User: The target is the mRNA interferase MazF from Myroides.

Target sequence: MEYKQRDLVLVKFPFTDLTGFKVRPALIISNSSVNKSNDYLIMMITTQHIGDSFGIEFDNDYLTTPLKPPITKAYIYTKKLALLDKTIIHKKISALKNLSKFQNIIEQHISSITLEED

Starting minibinder: QPPEPPSDEELEETYRQFLEAAADGQAWTFLFEQGLDADSPEARVRDADPRYQRLLRKMMRRARELDQ

Computed backbone of the complex, before any changes:
């Protein structure tokens, strides 16, 4: 497996009309049971403030390799997911080292898909 | 007012900044950071602009070359 859980990666999303692409920063959240087939579940990263409760803030202090220039305020958007083939992932940039932060990210997403009460 | 696409001057400055980052070993970090605001209205207009698309392809190619 080329990429692992908690890797921060640059992904390349083609436009649906194939006239271009976006580059997007993303966090790999899937573990080896998914990743072994070279498919990766990711959450999008943004610096835009997320007005709902599904943004988890992080900064350089949470990364294995600090970025230059440093990010001072970024968010994992825990409801904006995609399952991607490894060919869409272009580069590992860093990884989220803080396990408690990662657990909170996962729990926030899970809170949105628990069984609703009647 | 809707956001406008970047000017030619802004695109030239973006490439200059990329080359500066690339010379410091930070080409991929620069590209990562270009994508951090992708949900903003400004970035959506920028990303759709054919001139920016040509620039983005150029920057990605250079970053891959520098990895080798």
């Amino acid at each position: 497996m080329e990429y692992k859980q908690r890797d921060l990666v640059l992904v390349k999303f083609p436009f649906t009309d194939l006239t271009g692409f976006k580059v997007r920063p993303a966090l790999i959240i899937s573990n080896s049971s998914v990743n072994k087939s070279n498919d990766y579940l990711i959450m999008m990263i943004t610096t835009q403030h997320i007005g709902d409760s599904f943004g988890i803030e992080f900064d350089n202090d949470y990364l294995t390799t600090p970025l230059k220039p440093p990010i001072t305020k970024a968010y994992i958007y825990t409801k904006k997911l995609a399952l991607l083939d490894k060919t869409i992932i272009h580069k590992k940039i860093s990884a989220l080292k803080n396990l408690s932060k990662f657990q909170n990210i996962i729990e926030q997403h899970i809170s949105s898909i628990t069984l609703e009460e009647d | 007012q809707p956001p406008e696409p970047p000017s030619d001057e802004e695109l030239e400055e973006t490439y200059r900044q990329f080359l500066e980052a690339a010379a410091d070993g930070q080409a991929w970090t620069f590209l990562f950071e270009q994508g951090l605001d992708a949900d903003s209205p400004e970035a959506r207009v920028r990303d759709a602009d054919p001139r920016y698309q040509r620039l983005l392809r150029k920057m990605m190619r250079r970053a891959r070359e520098l990895d080798q």

Advisor: All structures and effects on binding here are a prediction model's presumably reasonable guesses, not measurements.

User: What does L36Y+L56F do to the binder?

Advisor: The variant ranks far worse than the starting design, which remains the parent. Binder L36, in helix 2, rests against target P25, T47 and I71, while L56, in helix 4, meets target F21 and V23. With both made aromatic, the binder has no reliable predicted placement. The rings may be too bulky, but their effects cannot be separated.

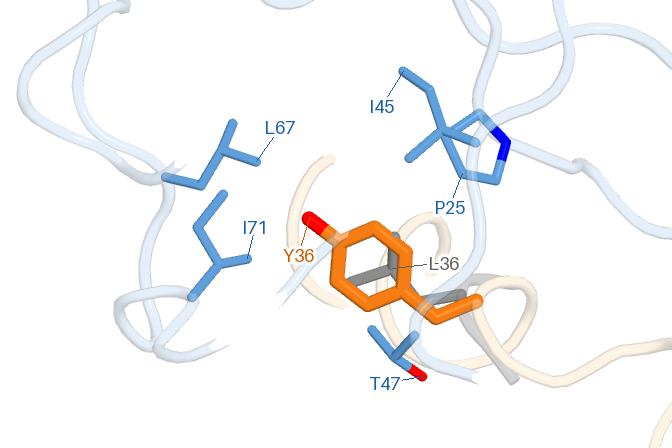
L36Y near target P25, I45, T47, L67 and I71, with the old side chain gray, the new one orange and target residues blue. Dashes in these pictures mark polar contacts in a single prediction; the description keeps to bonds found in a majority of the models.

User: What about L31Y+F32N+D37E+D39P?

Advisor: Predicted binding is far worse. In the parent, F32 of helix 2 sits in a hydrophobic patch of target L8, V9, P25, L67 and I93, and loop residue D39 forms salt bridges with target R24 and K80. Binder L31 and D37 only graze the target. The variant's position is uncertain, but losing the ring and the loop's charge is a plausible cause.

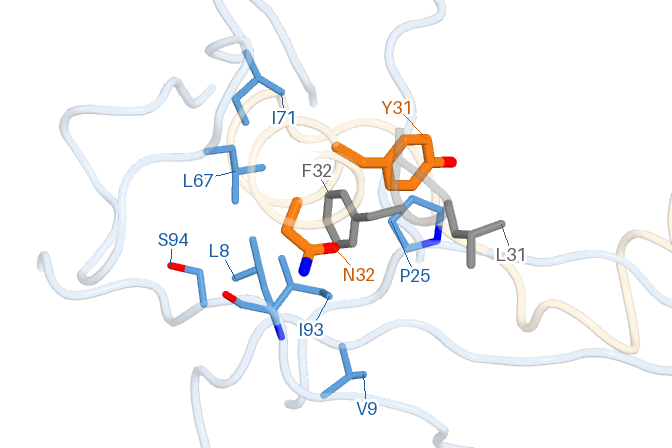
F32N and L31Y, overlaid on the parent's pose, near target L8, V9, P25, L67 and I93.

User: And L56Y alone?

Advisor: It ranks worse. The leucine lies against target F21 and V23, whereas tyrosine leaves no dependable model of the complex. This nonpolar spot seems to suit a compact aliphatic side chain better than a ring.

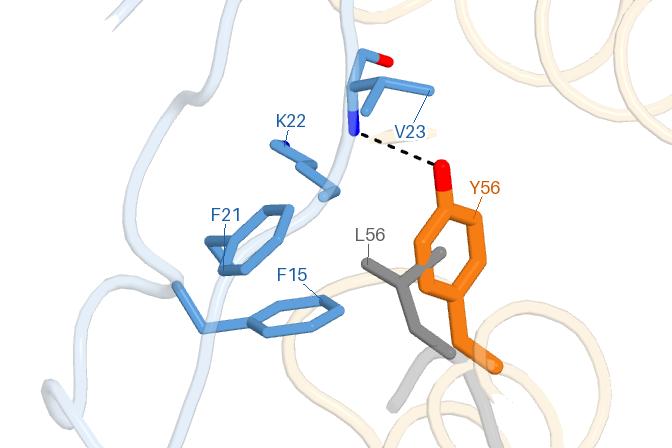
L56Y beside target F15, F21, K22 and V23.

User: How does T29D+E33Q+D47E+R57Q fare?

Advisor: It ranks better and becomes the parent. In helix 2, T29 touches target L67, while its replacement D29 hydrogen-bonds to the backbone of target K68. Binder Q33 keeps the contact with target P69 and adds a hydrogen bond to its backbone, which an amide can donate and a carboxylate cannot. In helix 3, the longer E47 reaches target R24 for a salt bridge, as binder D39 loses its own and meets target Q48. Binder position 57 stays against target F21. The new bonds probably help, though no single mutation can take the credit.

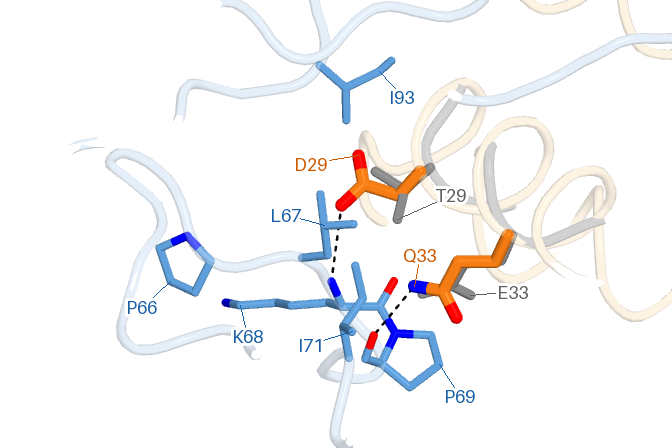
E33Q and T29D with target P66, L67, K68 and P69.

User: What happens with L31M+Q33I+G35W+M60N?

Advisor: This one is predicted to bind far worse, and its placement is unreliable. Isoleucine cannot make Q33's side-chain hydrogen bond, and asparagine is a short, polar substitute for M60, which lies on target F21, V23 and H90. Binder L31 and G35 make little contact in the parent. Any of the four mutations could contribute.

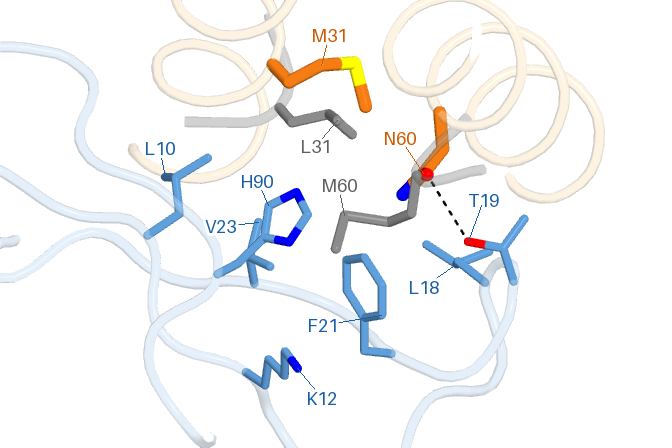
M60N and L31M near target L10, K12, F21, V23 and H90.

User: And D37L+D39Q+E47D+A48L?

Advisor: It ranks far below the parent. Binder position 37 stays marginal, Q39 loosens the contact with target Q48, D47 still pairs with target R24, and L48 newly touches target F15. Binder F32 also loses target V9. These modest changes do not explain so large a drop.

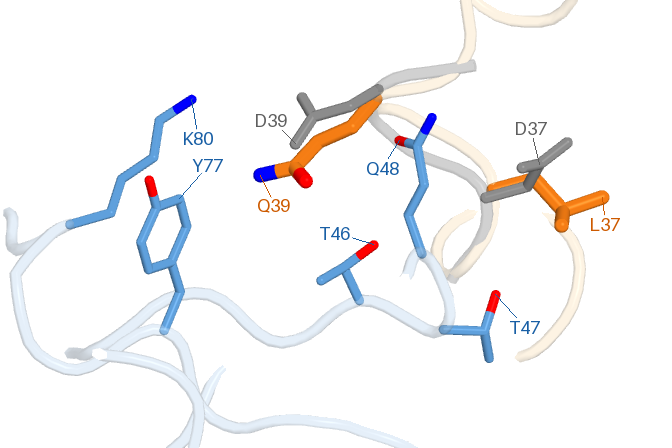
D39Q and D37L with target T46, T47, Q48, Y77 and K80.

User: What does A38T do?

Advisor: The variant ranks worse. Binder A38, at the end of helix 2, sits against target R24. Threonine keeps that contact and adds a hydrogen bond to it, so the contacts leave the loss unexplained.

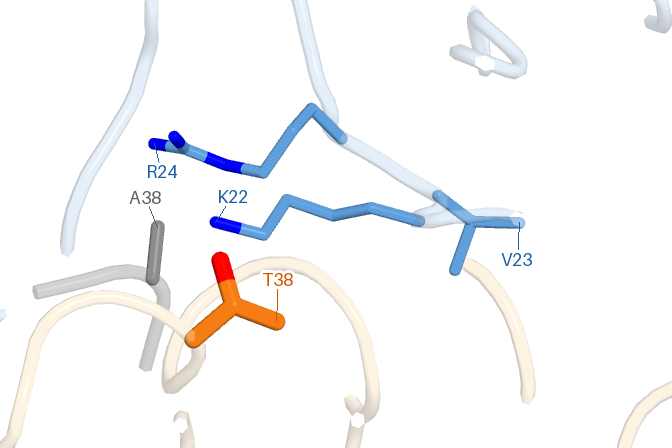
A38T beside target K22, V23 and R24.

User: How about F32V+A38Q+E47Y+R64A?

Advisor: It is predicted to bind worse. Valine retains only target P25 and I93 from the patch that F32 covers. Binder Y47 trades the salt bridge with target R24 for contact with target K22, Q38 adds a hydrogen bond to target R24, and A64 gives up a faint contact with target H90. Thinner hydrophobic packing and the lost charge pair are likely costs.

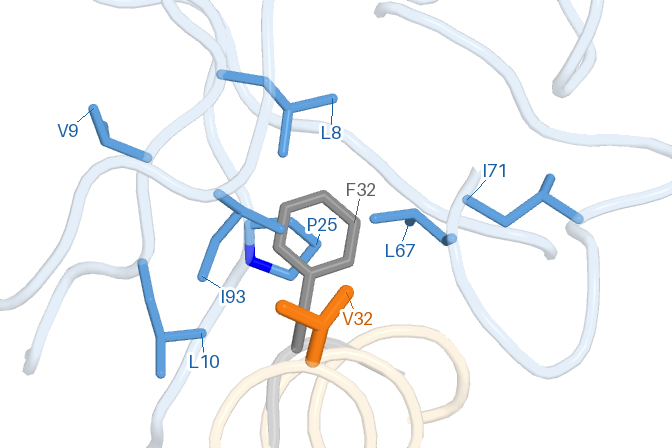
F32V among target L8, V9, L10, P25, L67, I71 and I93.

User: What comes of L31K+D39S?

Advisor: It ranks far worse, with no trustworthy binding position. Binder L31 only brushes target L10 and V23, but lysine there would put a charge beside nonpolar groups. Serine removes the acidic loop side chain that meets target Q48. Either could be responsible.

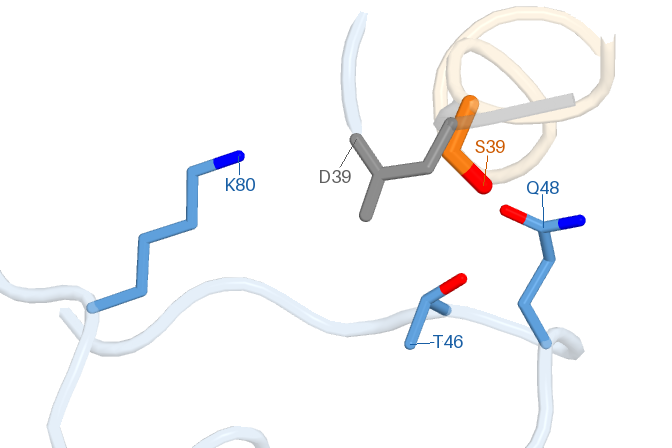
D39S, overlaid on the parent's pose, near target T46, Q48 and K80.

User: And R64D?

Advisor: Predicted binding is better, and the mutation is carried forward. In helix 4, R64 hardly reaches target H90, whereas D64 hydrogen-bonds to it. Binder W28 also gains contact with that histidine, although F32 loses target V9 and D39 loses target Q48. A short acid plausibly suits the histidine, and the neighboring target K91, better than a long, positive arginine does.

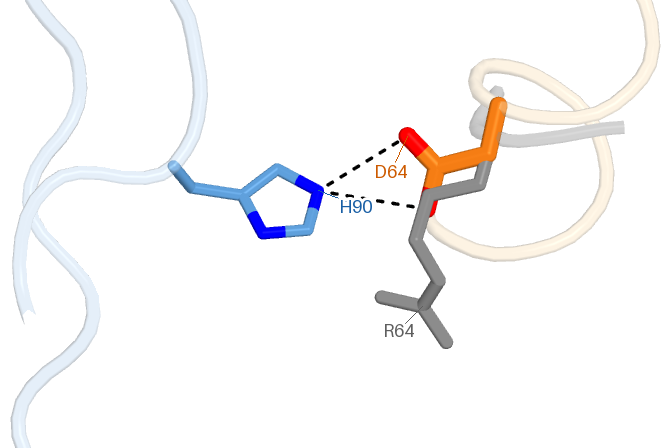
R64D beside target H90.

User: What does D29E change?

Advisor: It ranks worse than the new parent. Binder D29 lies against target L67 and bonds to the backbone of target K68, while E29 merely skims target L67 and I93. The charge is the same, so the extra methylene probably moves the carboxylate out of bonding position.

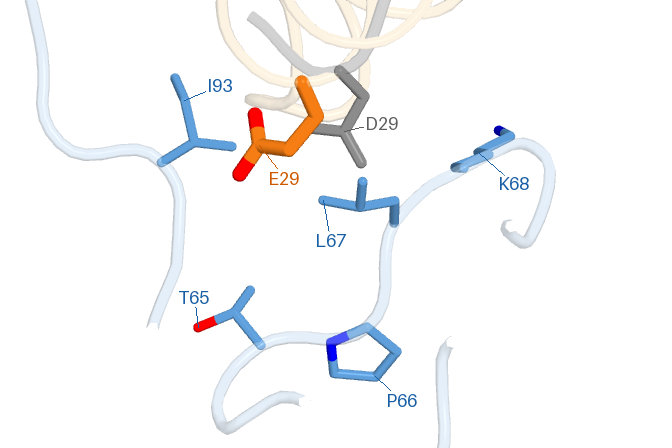
D29E near target P66, L67, K68 and I93.

User: How does Q53W+M60Q compare?

Advisor: It is predicted to bind far worse. In helix 4, Q53 touches target F15 and G20 and hydrogen-bonds to the backbone of target F21, but tryptophan makes only glancing contacts. Binder Q60 now bonds to that backbone, in place of methionine's packing against target F21, V23 and H90. The binder shifts, and its L56 leaves target F21 and V23. Together, the mutations appear to unseat this helix.

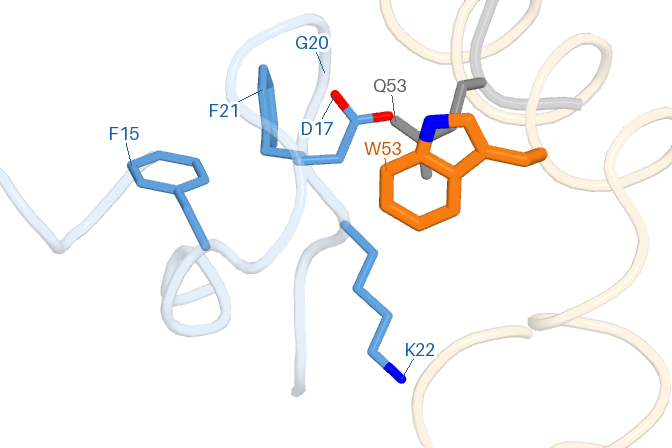
Q53W with target F15, G20, F21 and K22.

User: What about Q26D?

Advisor: The ranking is essentially unchanged, and the parent stays. Both side chains lie against target K68 from helix 2. Offering that lysine an opposite charge brings no evident gain.

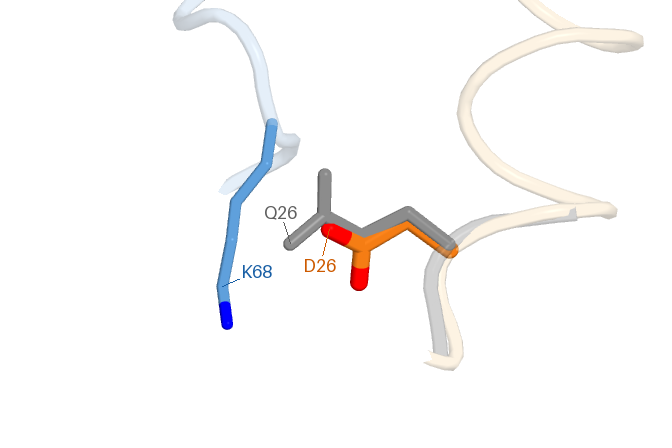
Q26D beside target K68.

User: And D29K+L31K+Q33R+L36A?

Advisor: This variant ranks far worse and cannot be placed with confidence. It replaces the side chains that bond to the backbone of target K68 and P69 with positive ones, which that lysine may repel. It also puts a charge at binder position 31 and trims L36, which contacts target P25, I45, T47 and I71. The individual effects are unresolved.

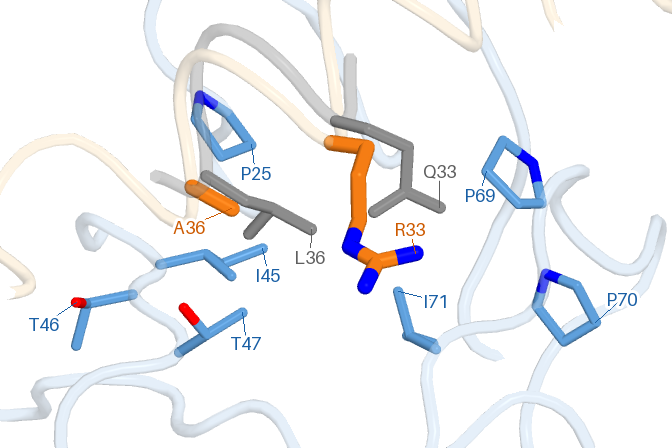
L36A and Q33R near target P25, I45, T47, P69 and I71.

User: What is the effect of W28F?

Advisor: Predicted binding is about the same, so W28 is kept. This helix 2 tryptophan covers target L10, H90, K91 and I93. Phenylalanine holds all but L10, while binder F32 regains target V9. A smaller aromatic ring seems sufficient here.

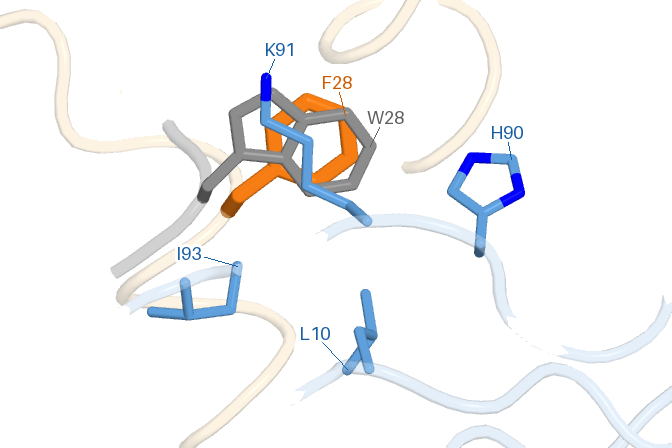
W28F among target L10, H90, K91 and I93.

User: How does L31P+F32Y+Q53F+L56P do?

Advisor: It ranks far worse, and the modelled complex is unreliable. Prolines within helices 2 and 4 probably disrupt both main contact helices. In addition, Y32 would bring a hydroxyl to the target's hydrophobic patch, and F53 cannot make glutamine's bond to target F21.

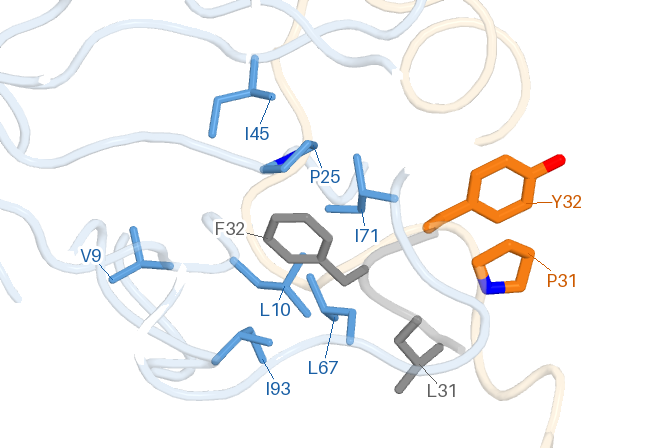
F32Y and L31P, overlaid on the parent's pose, near target L10, P25, L67, I71 and I93.

User: What happens with W28N+Q33E?

Advisor: Binding is predicted to be worse. Binder N28 hydrogen-bonds to target K91 and still touches target I93, but loses target L10 and H90. Binder E33 lacks glutamine's bond to the backbone of target P69. A new salt bridge from binder D64 to target K91 apparently does not make up for these losses.

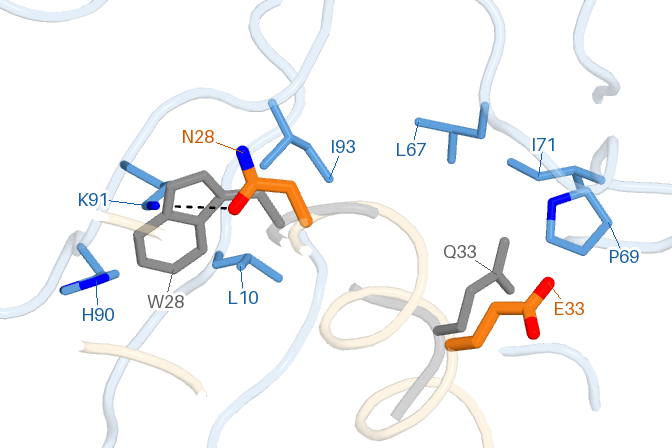
W28N and Q33E with target L10, P69, H90, K91 and I93.

User: And G35Y+L36P?

Advisor: It ranks about level with the parent and is not kept. Binder Y35 settles against target V23, which glycine scarcely reaches. Binder P36 still touches target T47 but loses the hydrogen bond and leucine's other contacts. Elsewhere, binder F32, Q33 and D37 gain target I71, L67 and Q48, respectively, so gains and losses may cancel.

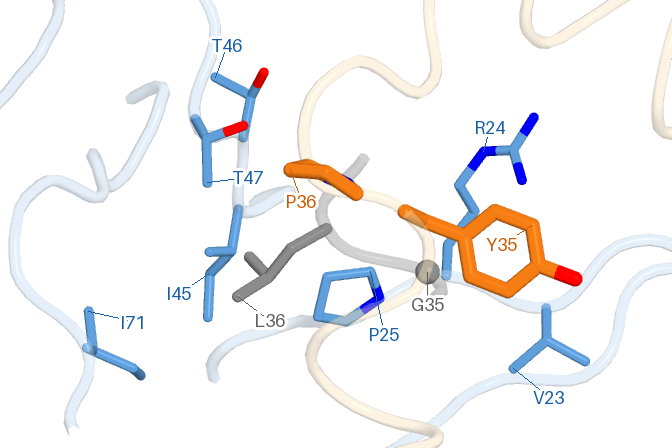
L36P and G35Y near target V23, R24, P25, I45, T47 and I71.

User: What about G35A+L36A?

Advisor: It ranks better and becomes the parent. Binder A35 fits against target V23, R24 and P25, all of which glycine only grazes. Binder A36 gives up leucine's packing but hydrogen-bonds to target T47, backbone to backbone. Binder F32 gains target I71, M60 gains target K12, and D39 recovers its salt bridge with target R24. The paired alanines may let helix 2 sit more snugly, though neither is tested alone.

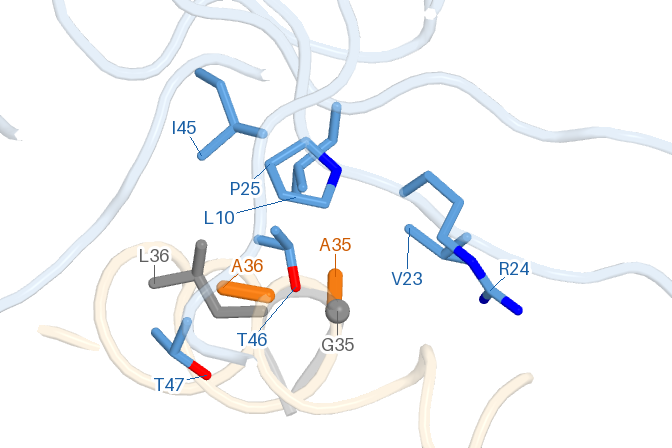
L36A and G35A with target V23, R24, P25, I45 and T47.

User: Which design is best overall?

Advisor: The one carrying T29D+E33Q+G35A+L36A+D47E+R57Q+R64D. It ranks far better than the start, and its interface is predicted with confidence.

Final sequence: QPPEPPSDEELEETYRQFLEAAADGQAWDFLFQQAADADSPEARVREADPRYQRLLQKMMRRADELDQ

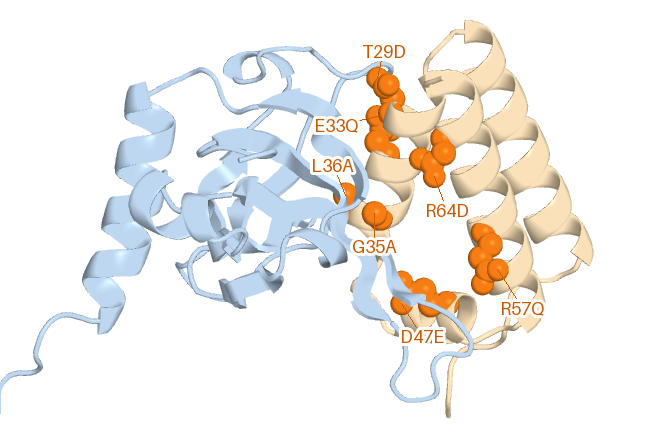
The final complex, with the target pale blue, the binder pale orange and side chains that differ from the start as orange spheres.

User: What does this target want from a binder?

Advisor: The predictions favor a hydrophobic center carried by two helices. In helix 2, F32 fills the patch around target L8, L10, P25, L67, I71 and I93, and tryptophan or phenylalanine at 28 covers target H90 and K91. Alanines at binder 35 and 36 work well as a pair. In helix 4, the aliphatic L56 and flexible, nonpolar M60 lie over target F21 and V23.

Around that center, they favor polar side chains of suitable length. Binder D29, Q33 and Q53 bond to the target backbone at K68, P69 and F21. Acids at binder 39 and 47 pair with target R24, D64 bonds to target H90, and D67 pairs with target K91.

Single mutations argue against tyrosine at binder 56, glutamate at 29 and threonine at 38. Less directly, combined mutations argue against shrinking F32, polar residues at 28 or 60, aromatics at 53, positive charges at 29, 31 and 33, and prolines at 31 and 56. An added hydrogen bond or opposite charge does not by itself ensure better predicted binding.